Redesigning a minibinder against the bacterial ribosomal protein bL27

How does a small helical protein hold on to bL27, a protein of the large subunit of the bacterial ribosome, and which side chains help it do so? The target sequence, which may be one domain of the protein, is: MGRKKQGNGRDSNSKRLGTKIFDGQFVKPGNIIVRQRGTKILPGRGTKIGKDYTIYSVVEGIVKFTKRNGRSVANVLPLKDDKVRAFNS

The binder has 83 residues, and its starting design is: DMSLEEALRILQRNVDRFIAQGKISENDPHVQELRRKMQQRDWEGIIEVLFAFYKATGGDPNSAARILLIIALILLDELEASQ

Predicted complex (target, then binder):
């Protein structure tokens, strides 16, 4: 078995920009949702966009992709505050 | 707005992911009961099972049971908002 044939066909650099998290997947603060080169996907509820256009979560929750004016928006749906308090009691 | 079918698919996908990751076992009685409540479309029962599952971990904040309970509660909020 050894290594891949010619040692360097298209290794780590073959990874592509795009959505890395599935709709409905649980995420924590700091988790990357989308890597992109521009704003093809916009940040929405519970997310922020970085200087490199990476969209990441800022809360715990589930990812939900929506549409706004034909543009995809990445959201994170959090547990509401009243349930957080009850849950941690 | 979220339908009950969408909510169930989201929960099922997360359960399946945790099983595939080895974080929970399909043979765990809590997981088996959770699947039964999902098949019955009994969201109250889903919450009850997941709460019991979480308590069985000793309330471990890093447990898959805690994450699944959180997911189910978020989905319940979305279902209630989707009159």

Every structure and outcome below is a prediction model's view of the interface, not a laboratory measurement.

The starting design leans on the target mainly through helices 1 and 4. In helix 4, I74 is the most embedded residue, touching the target's G61, I62, L77, P78 and L79. Near it, I67 and I71 meet the target's F26, while L69, I70 and R66 gather around the target's F87, where Y54 of helix 3 joins them. R66 also forms a salt bridge with the target's E60, and D77 forms one with the target's K83. In helix 1, E6 pairs with the target's K64, and R13 and N14 hydrogen-bond to the target's backbone at D23 and G24. Below, "the parent" is the best design so far; each new design is compared with it and replaces it only if predicted to be better.

1. Q: Three helix 4 residues facing the target are altered: I to H at position 67, I to L at position 71 and L to F at position 73. What becomes of binding?
A: The design is predicted to impair binding severely, and the parent stays. In the parent, I67 lies against the target's F26, I71 against F26 and I62, and L73 against L79 and K83. The model no longer settles on a placement for the new design, so its contacts can't be read. One possible reason is that histidine, more polar than isoleucine, suits the greasy surface of F26 less well.

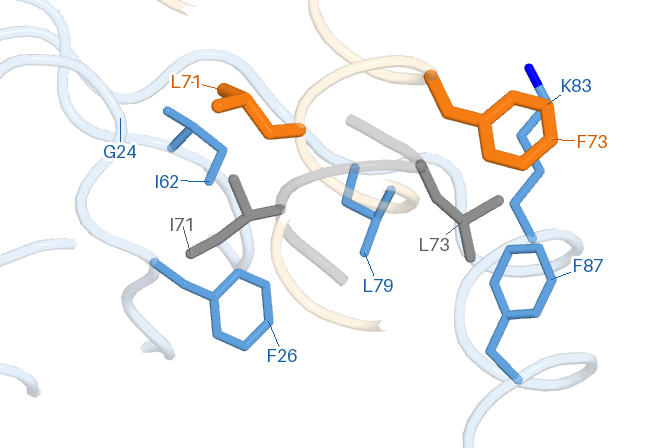
Changes I to L at position 71 and L to F at position 73, with the old side chains gray, the new ones orange and the target's residues, including I62, L79 and F87, blue. Throughout, dashed lines are the polar contacts of just the one model drawn; only those that persist from model to model count as bonds in the text.

2. Q: Now M to L at position 2, in a loop, comes with L to Y at position 69 and E to W at position 78, both in helix 4. How does this design compare?
A: It is expected to be a weaker binder, so the parent stays. M2 had only a glancing contact with the target's K64, and L2 has none. Y69 keeps L69's contact with F87, and W78 keeps E78's contact with L77 while adding K64. Meanwhile I74 loses its touch on L77. That loss may matter, but these contacts explain the result only in part.

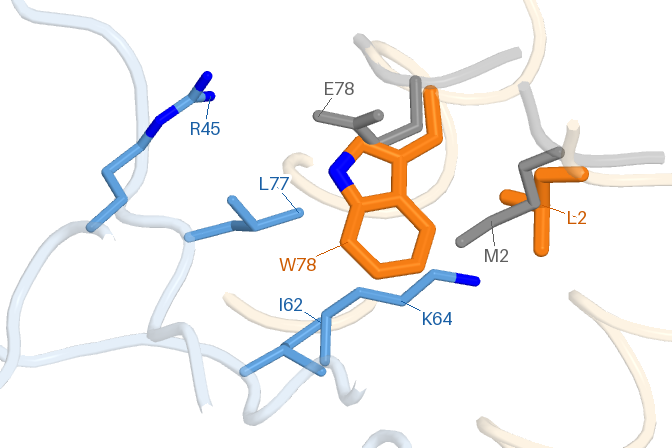
Changes E to W at position 78 and M to L at position 2, near the target's I62, K64 and L77.

3. Q: What if helix 4 takes I to R at position 70 and L to M at position 73?
A: This design is predicted to impair binding, and the parent is kept. On paper it gains contacts: R70 still touches the target's F87, adds F26 and forms a salt bridge with E60. M73 keeps L79 and K83 and adds F87, and the binder's E80 now pairs with K83. The contact count doesn't explain the result; the cost of placing a charge among aromatic rings might.

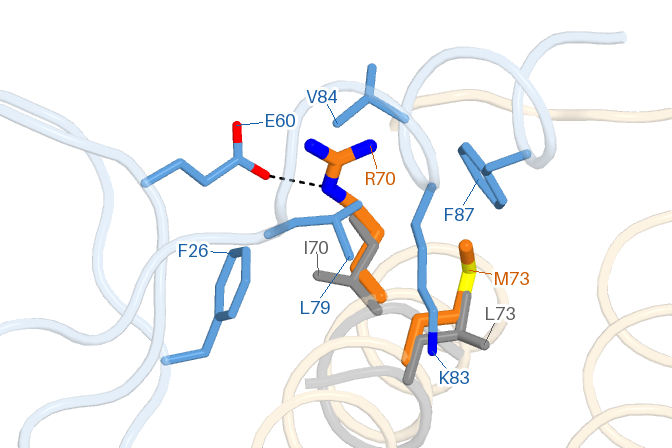
Changes I to R at position 70 and L to M at position 73, near the target's F26, E60 and F87.

4. Q: F51 in helix 3 has no steady contact with the target, while D77 in helix 4 pairs with K83. What follows from F to K at position 51 and D to Q at position 77?
A: The design is predicted to improve binding and becomes the parent, so K51 and Q77 carry forward. K51 now touches the target's F87 and hydrogen-bonds to its backbone. Q77 gives up the salt bridge with K83 but hydrogen-bonds to the backbone of P78 and K80. Those new bonds may outweigh the lost charge pair, though the two changes can't be credited separately.

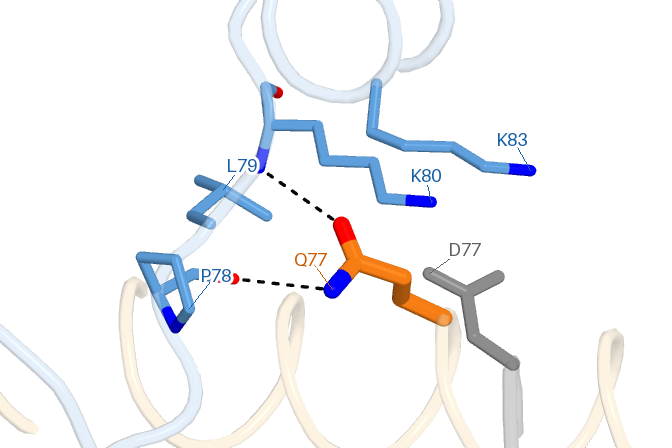
Change D to Q at position 77, beside the target's P78, L79, K80 and K83.

5. Q: Next come N to D at position 14 in helix 1, and I to V at position 74 and Q to M at position 77 in helix 4. Does the interface tolerate them?
A: This design is expected to be a far weaker binder, and the parent stands. In the parent, N14 and Q77 both hydrogen-bond to the target's backbone, and I74 fills the site around I62 and L79. No reliable placement is predicted for the new design. Methionine can't make side-chain hydrogen bonds like glutamine's, and valine is smaller than isoleucine; either could contribute.

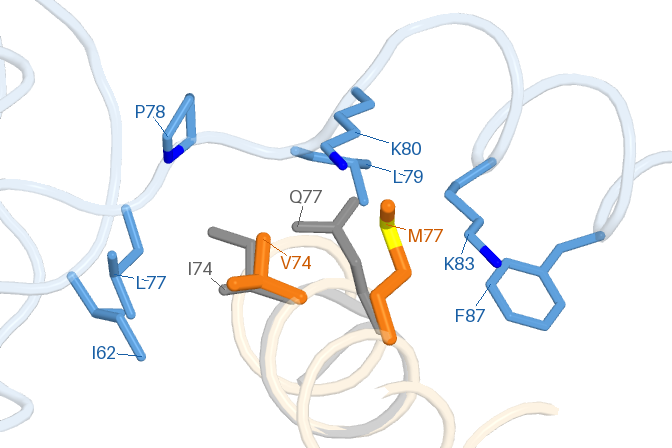
Changes I to V at position 74 and Q to M at position 77, laid onto the earlier design's pose near the target's I62, L79 and K80.

6. Q: Suppose R becomes Q at position 13, R becomes M at position 66 and I becomes Y at position 74. What then?
A: Binding is predicted to be impaired, and by a wide margin; the parent remains. It had R13 against the target's F22, R66 in a salt bridge with E60, and I74 among G61, I62, L77, P78 and L79. The model gives no dependable pose for the replacements. Methionine has no charge to offer E60, which may be part of the problem.

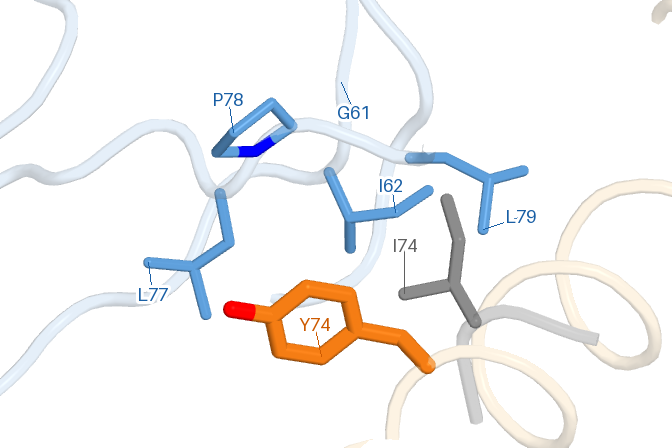
Change I to Y at position 74, among the target's G61, I62, L77, P78 and L79.

7. Q: Helix 1 takes N to D at position 14 and R to E at position 17, while helix 4 takes L to P at position 73. Where does that leave the design?
A: It is expected to bind much more weakly than the parent, which is retained. N14 had hydrogen-bonded to the backbone of the target's G24, R17 had rested on Q25, and L73 had touched L79 and F87. None of the new contacts can be placed with confidence. Proline often disrupts the middle of a helix, so P73 is a plausible contributor.

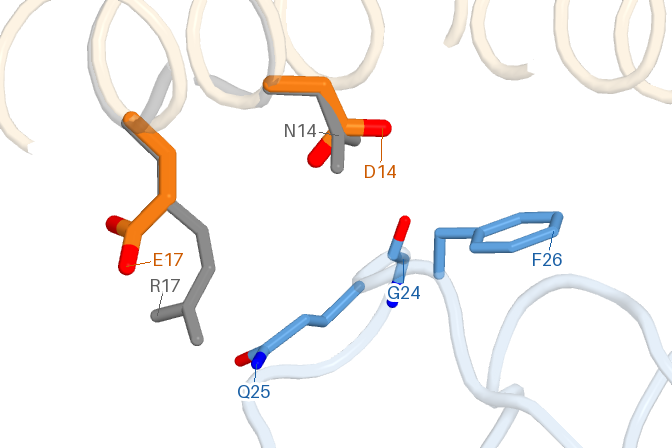
Changes N to D at position 14 and R to E at position 17, laid onto the earlier design's pose near the target's G24, Q25 and F26.

8. Q: How about R to Q at position 17, L to Y at position 69 and I to V at position 70?
A: Here the design is predicted to improve binding. It becomes the parent, carrying Q17, Y69 and V70 forward. Q17 moves from the target's Q25 to F22. Y69 reaches F87, which L69 in the parent did not, and V70 keeps F26 while adding F87. Q77 also gains L79. Fuller contact with the aromatic F87 may help, but the three changes arrive together.

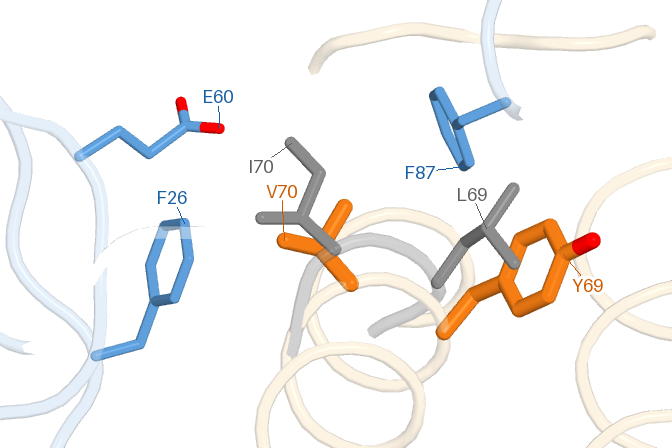
Changes I to V at position 70 and L to Y at position 69, near the target's F26, E60 and F87.

9. Q: What do E to Y at position 6, I to L at position 74 and Q to W at position 77 do together?
A: They make a design expected to be a far weaker binder, and the parent holds. The binder settles differently on the target. Y6 trades the salt bridge with K64 for a hydrogen bond to D23. L74 keeps I62 but loses four neighbors, gaining only V84, and W77 loses the backbone hydrogen bonds and lies against K83 and F87. Tryptophan's bulk may help to push the helix out of place.

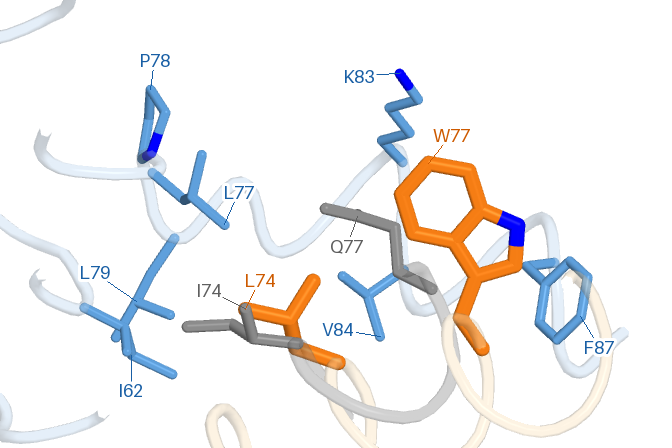
Changes I to L at position 74 and Q to W at position 77, near the target's I62, L79, K83 and F87.

10. Q: Consider Q to I at position 17, R to F at position 66 and Q to N at position 77. Are these fair substitutes?
A: The model says not: binding is predicted to be strongly impaired, and the parent stays. I17 still touches the target's F22. F66 meets F87 but loses the salt bridge with E60, and N77 touches K80 without the hydrogen bonds to the backbone of P78 and K80. Asparagine's shorter side chain may not reach as far as glutamine's. R13 does gain a hydrogen bond to the backbone of D23, while V70 loses F87.

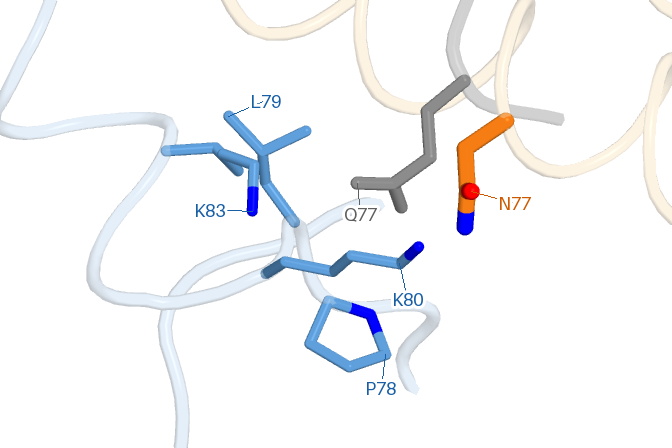
Change Q to N at position 77, beside the target's P78, L79, K80 and K83.

11. Q: Larger or greasier side chains now enter: R to M at position 13, N to Y at position 14 and I to W at position 74. What is the effect?
A: The design is expected to be a much weaker binder, leaving the parent in place. There, R13 and N14 touch the target's F22, N14 also hydrogen-bonds to the backbone of G24, and I74 sits among five target residues. The model finds no trustworthy arrangement for the new trio. Tryptophan is much larger than isoleucine and may simply not fit at position 74.

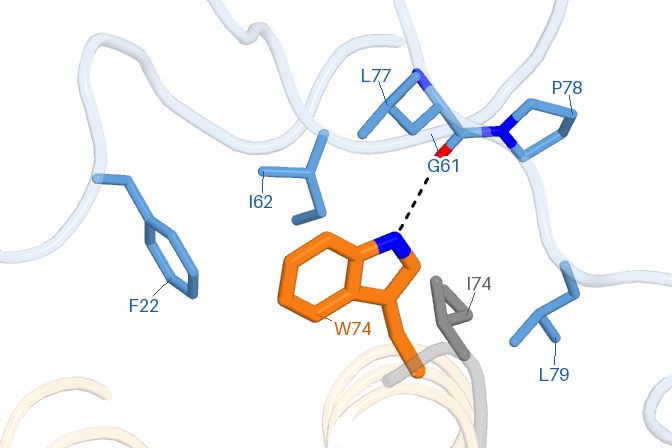
Change I to W at position 74, near the target's F22, I62, L77 and L79.

12. Q: Would I to Y at position 10, R to Y at position 13 and I to L at position 74 fare differently?
A: Binding is again predicted to be greatly impaired, and the parent is unchanged. Yet Y10 keeps G24 and adds D23 and I62, Y13 keeps F22 and adds Q25, and L74 keeps all five of I74's contacts. The visible losses are N14 and Q17 coming away from the target's F22. The contacts don't account for so large a drop.

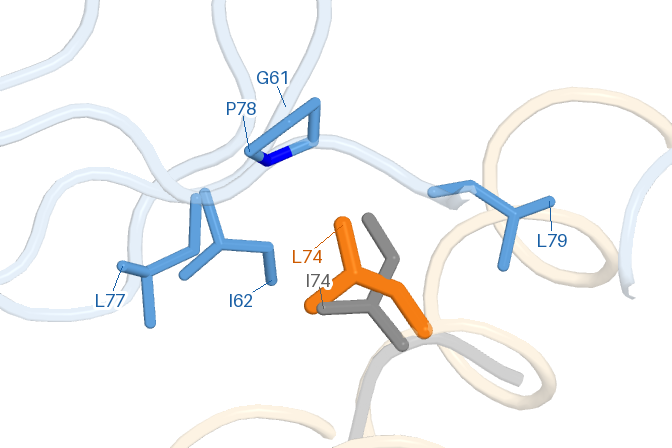
Change I to L at position 74, among the target's G61, I62, L77, P78 and L79.

13. Q: What happens with Q to R at position 17, Q to S at position 77 and E to K at position 80?
A: This design is expected to be a weaker binder, so the parent remains. R17 touches F22 and Q25, but S77 has only slight contact with K80 and K83 and makes no backbone hydrogen bonds. K80 of the binder loses E80's salt bridge with the target's K83. Two positive charges repel, a likely part of the cost.

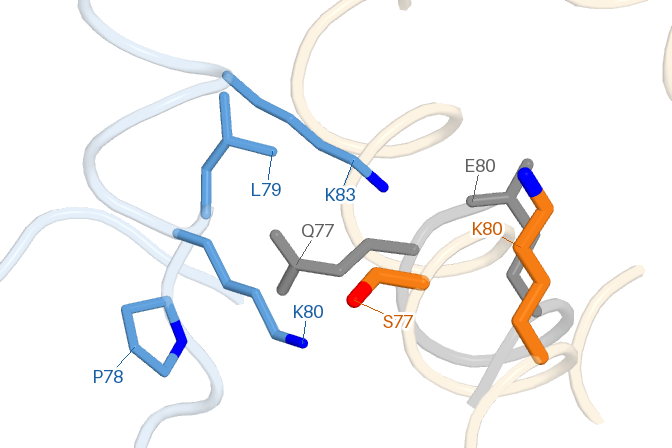
Changes Q to S at position 77 and E to K at position 80, near the target's P78, K80 and K83.

14. Q: Helix 4 now takes I to P at position 67, V to I at position 70 and A to E at position 81. Does the design gain or lose?
A: It is predicted to improve binding and becomes the parent, with P67, I70 and E81 carried forward. P67 keeps the contact with the target's F26. I70 holds F26 and F87 and adds L79, while E81 forms a salt bridge with K80, where A81 had no steady contact. The new pairing of opposite charges may help, though no single change can be credited.

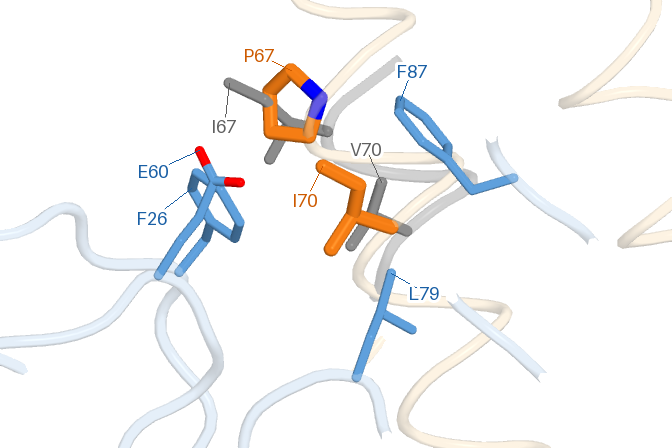
Changes V to I at position 70 and I to P at position 67, near the target's F26, L79 and F87.

15. Q: What if K becomes Q at position 51, I becomes L at position 74 and E becomes R at position 81?
A: Predicted binding is about the same, so the parent is kept and none of these changes carries forward. Q51, like K51, only grazes the target's S89. L74 loses L77 but keeps its other four neighbors. R81 drops the salt bridge with K80, and E6 loses its pairing with K64. Why these losses cost so little isn't clear from the contacts.

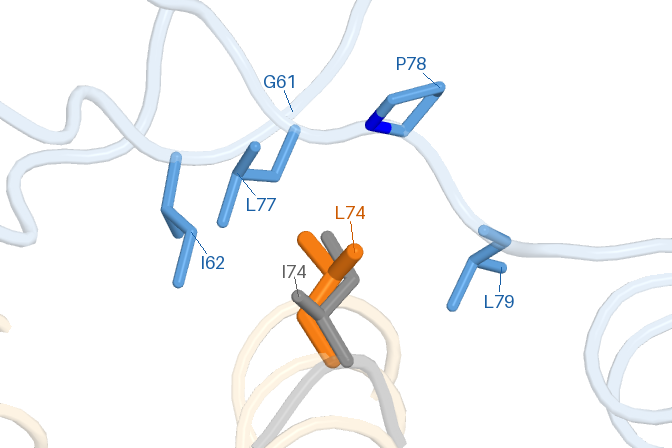
Change I to L at position 74, near the target's G61, I62, L77, P78 and L79.

16. Q: Try I to F at position 70, L to D at position 73 and E to D at position 80. What does the model make of them?
A: It expects a far weaker binder, and the parent stands. The binder shifts on the target. F70 leaves F26 and F87 for D81 and V84, D73 loses L73's contact with F87, and D80 loses the salt bridge with K83. A charged aspartate is a poor match for the aromatic F87, which may be one reason.

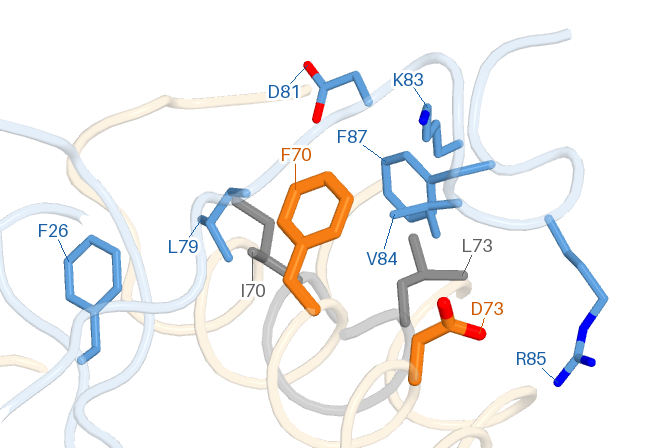
Changes I to F at position 70 and L to D at position 73, near the target's F26, L79, V84 and F87.

17. Q: And P to W at position 67, I to L at position 74, with Q to D at position 77?
A: The design is predicted to impair binding badly, and the parent is retained. W67 keeps the target's F26 and adds K28, while L74 loses L77. D77 regains a salt bridge with K83 but gives up the hydrogen bonds to the backbone of P78 and K80. E6 also loses K64. The charge pair evidently doesn't make up for the combined losses in the model's view.

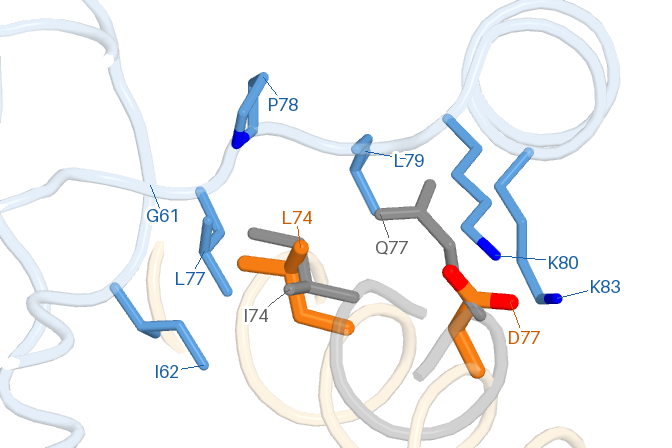
Changes I to L at position 74 and Q to D at position 77, near the target's L77, P78, K80 and K83.

18. Q: Last, R to K at position 13, I to R at position 70 and S to E at position 82. How does this design rank?
A: It is expected to be a weaker binder, so the parent stays. K13 still touches the target's F22, and E82, like S82, has no steady contact. R70 forms a salt bridge with E60 and keeps F87, but loses F26 and L79. Swapping a greasy side chain for a charged one here may cost more than the salt bridge returns.

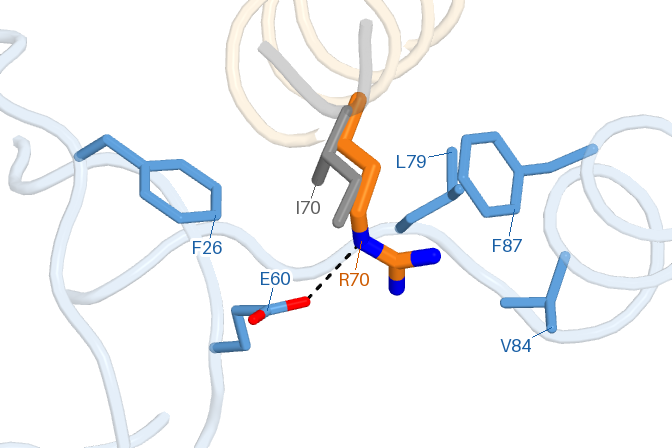
Change I to R at position 70, near the target's F26, E60, L79 and F87.

The best design is therefore the one from the fourteenth question, predicted to bind far better than the start. It differs at six positions, with Q17, K51, P67, Y69, Q77 and E81; position 70 is isoleucine again, as it was at first. Its sequence is: DMSLEEALRILQRNVDQFIAQGKISENDPHVQELRRKMQQRDWEGIIEVLKAFYKATGGDPNSAARPLYIIALILLQELEESQ

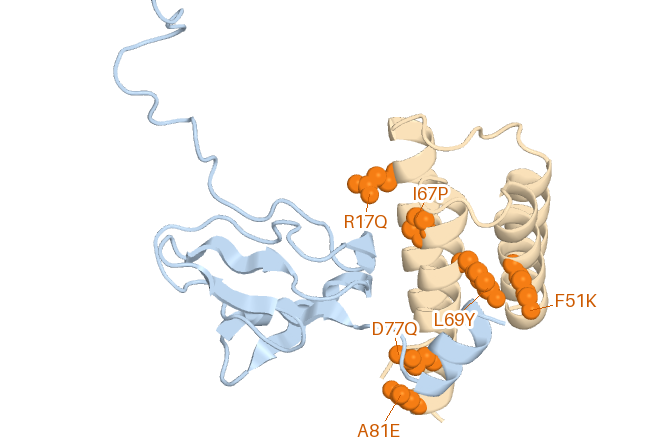
The whole final complex, with the target pale blue, the binder pale orange and the side chains that differ from the start shown as orange spheres.

What does this target want from a binder? Since every design changes at least two residues, these lessons are tendencies in the predictions, not proven effects of single changes.

The predictions favor a greasy, well-fitted face on helix 4. Position 74 suits isoleucine, in the pocket formed by the target's G61, I62, L77, P78 and L79. Designs with valine, tyrosine or tryptophan there all fall far behind, and leucine ranges from no change to much worse depending on its companions. Position 70 favors isoleucine or valine against F26 and F87; arginine appears in two weaker designs and phenylalanine in a far weaker one. Leucine at position 73 is never bettered. Position 67 accepts isoleucine or proline against F26, while designs with histidine or tryptophan do poorly. Tyrosine at position 69 meets F87, but appears in both a weaker and a stronger design.

Around that face, polar groups need exact partners. Glutamine at position 77 reaches the backbone of P78 and K80, and no design replacing it does better. R66 pairs with the target's E60, and designs that replace it with a greasy residue are far weaker. Acids suit the neighborhood of the target's lysines: E6 near K64 and E80 near K83, with E81 near K80 less certain, since a design with arginine there ranks about the same.

On helix 1, N14 hydrogen-bonds to the target's backbone, and designs with aspartate or tyrosine there fare much worse. R13 and Q17 rest on F22, and no later replacement improves on them. What to avoid, then, is oversized rings at position 74, charge at positions 70 and 73, and the loss of side chains that bond to the target's backbone.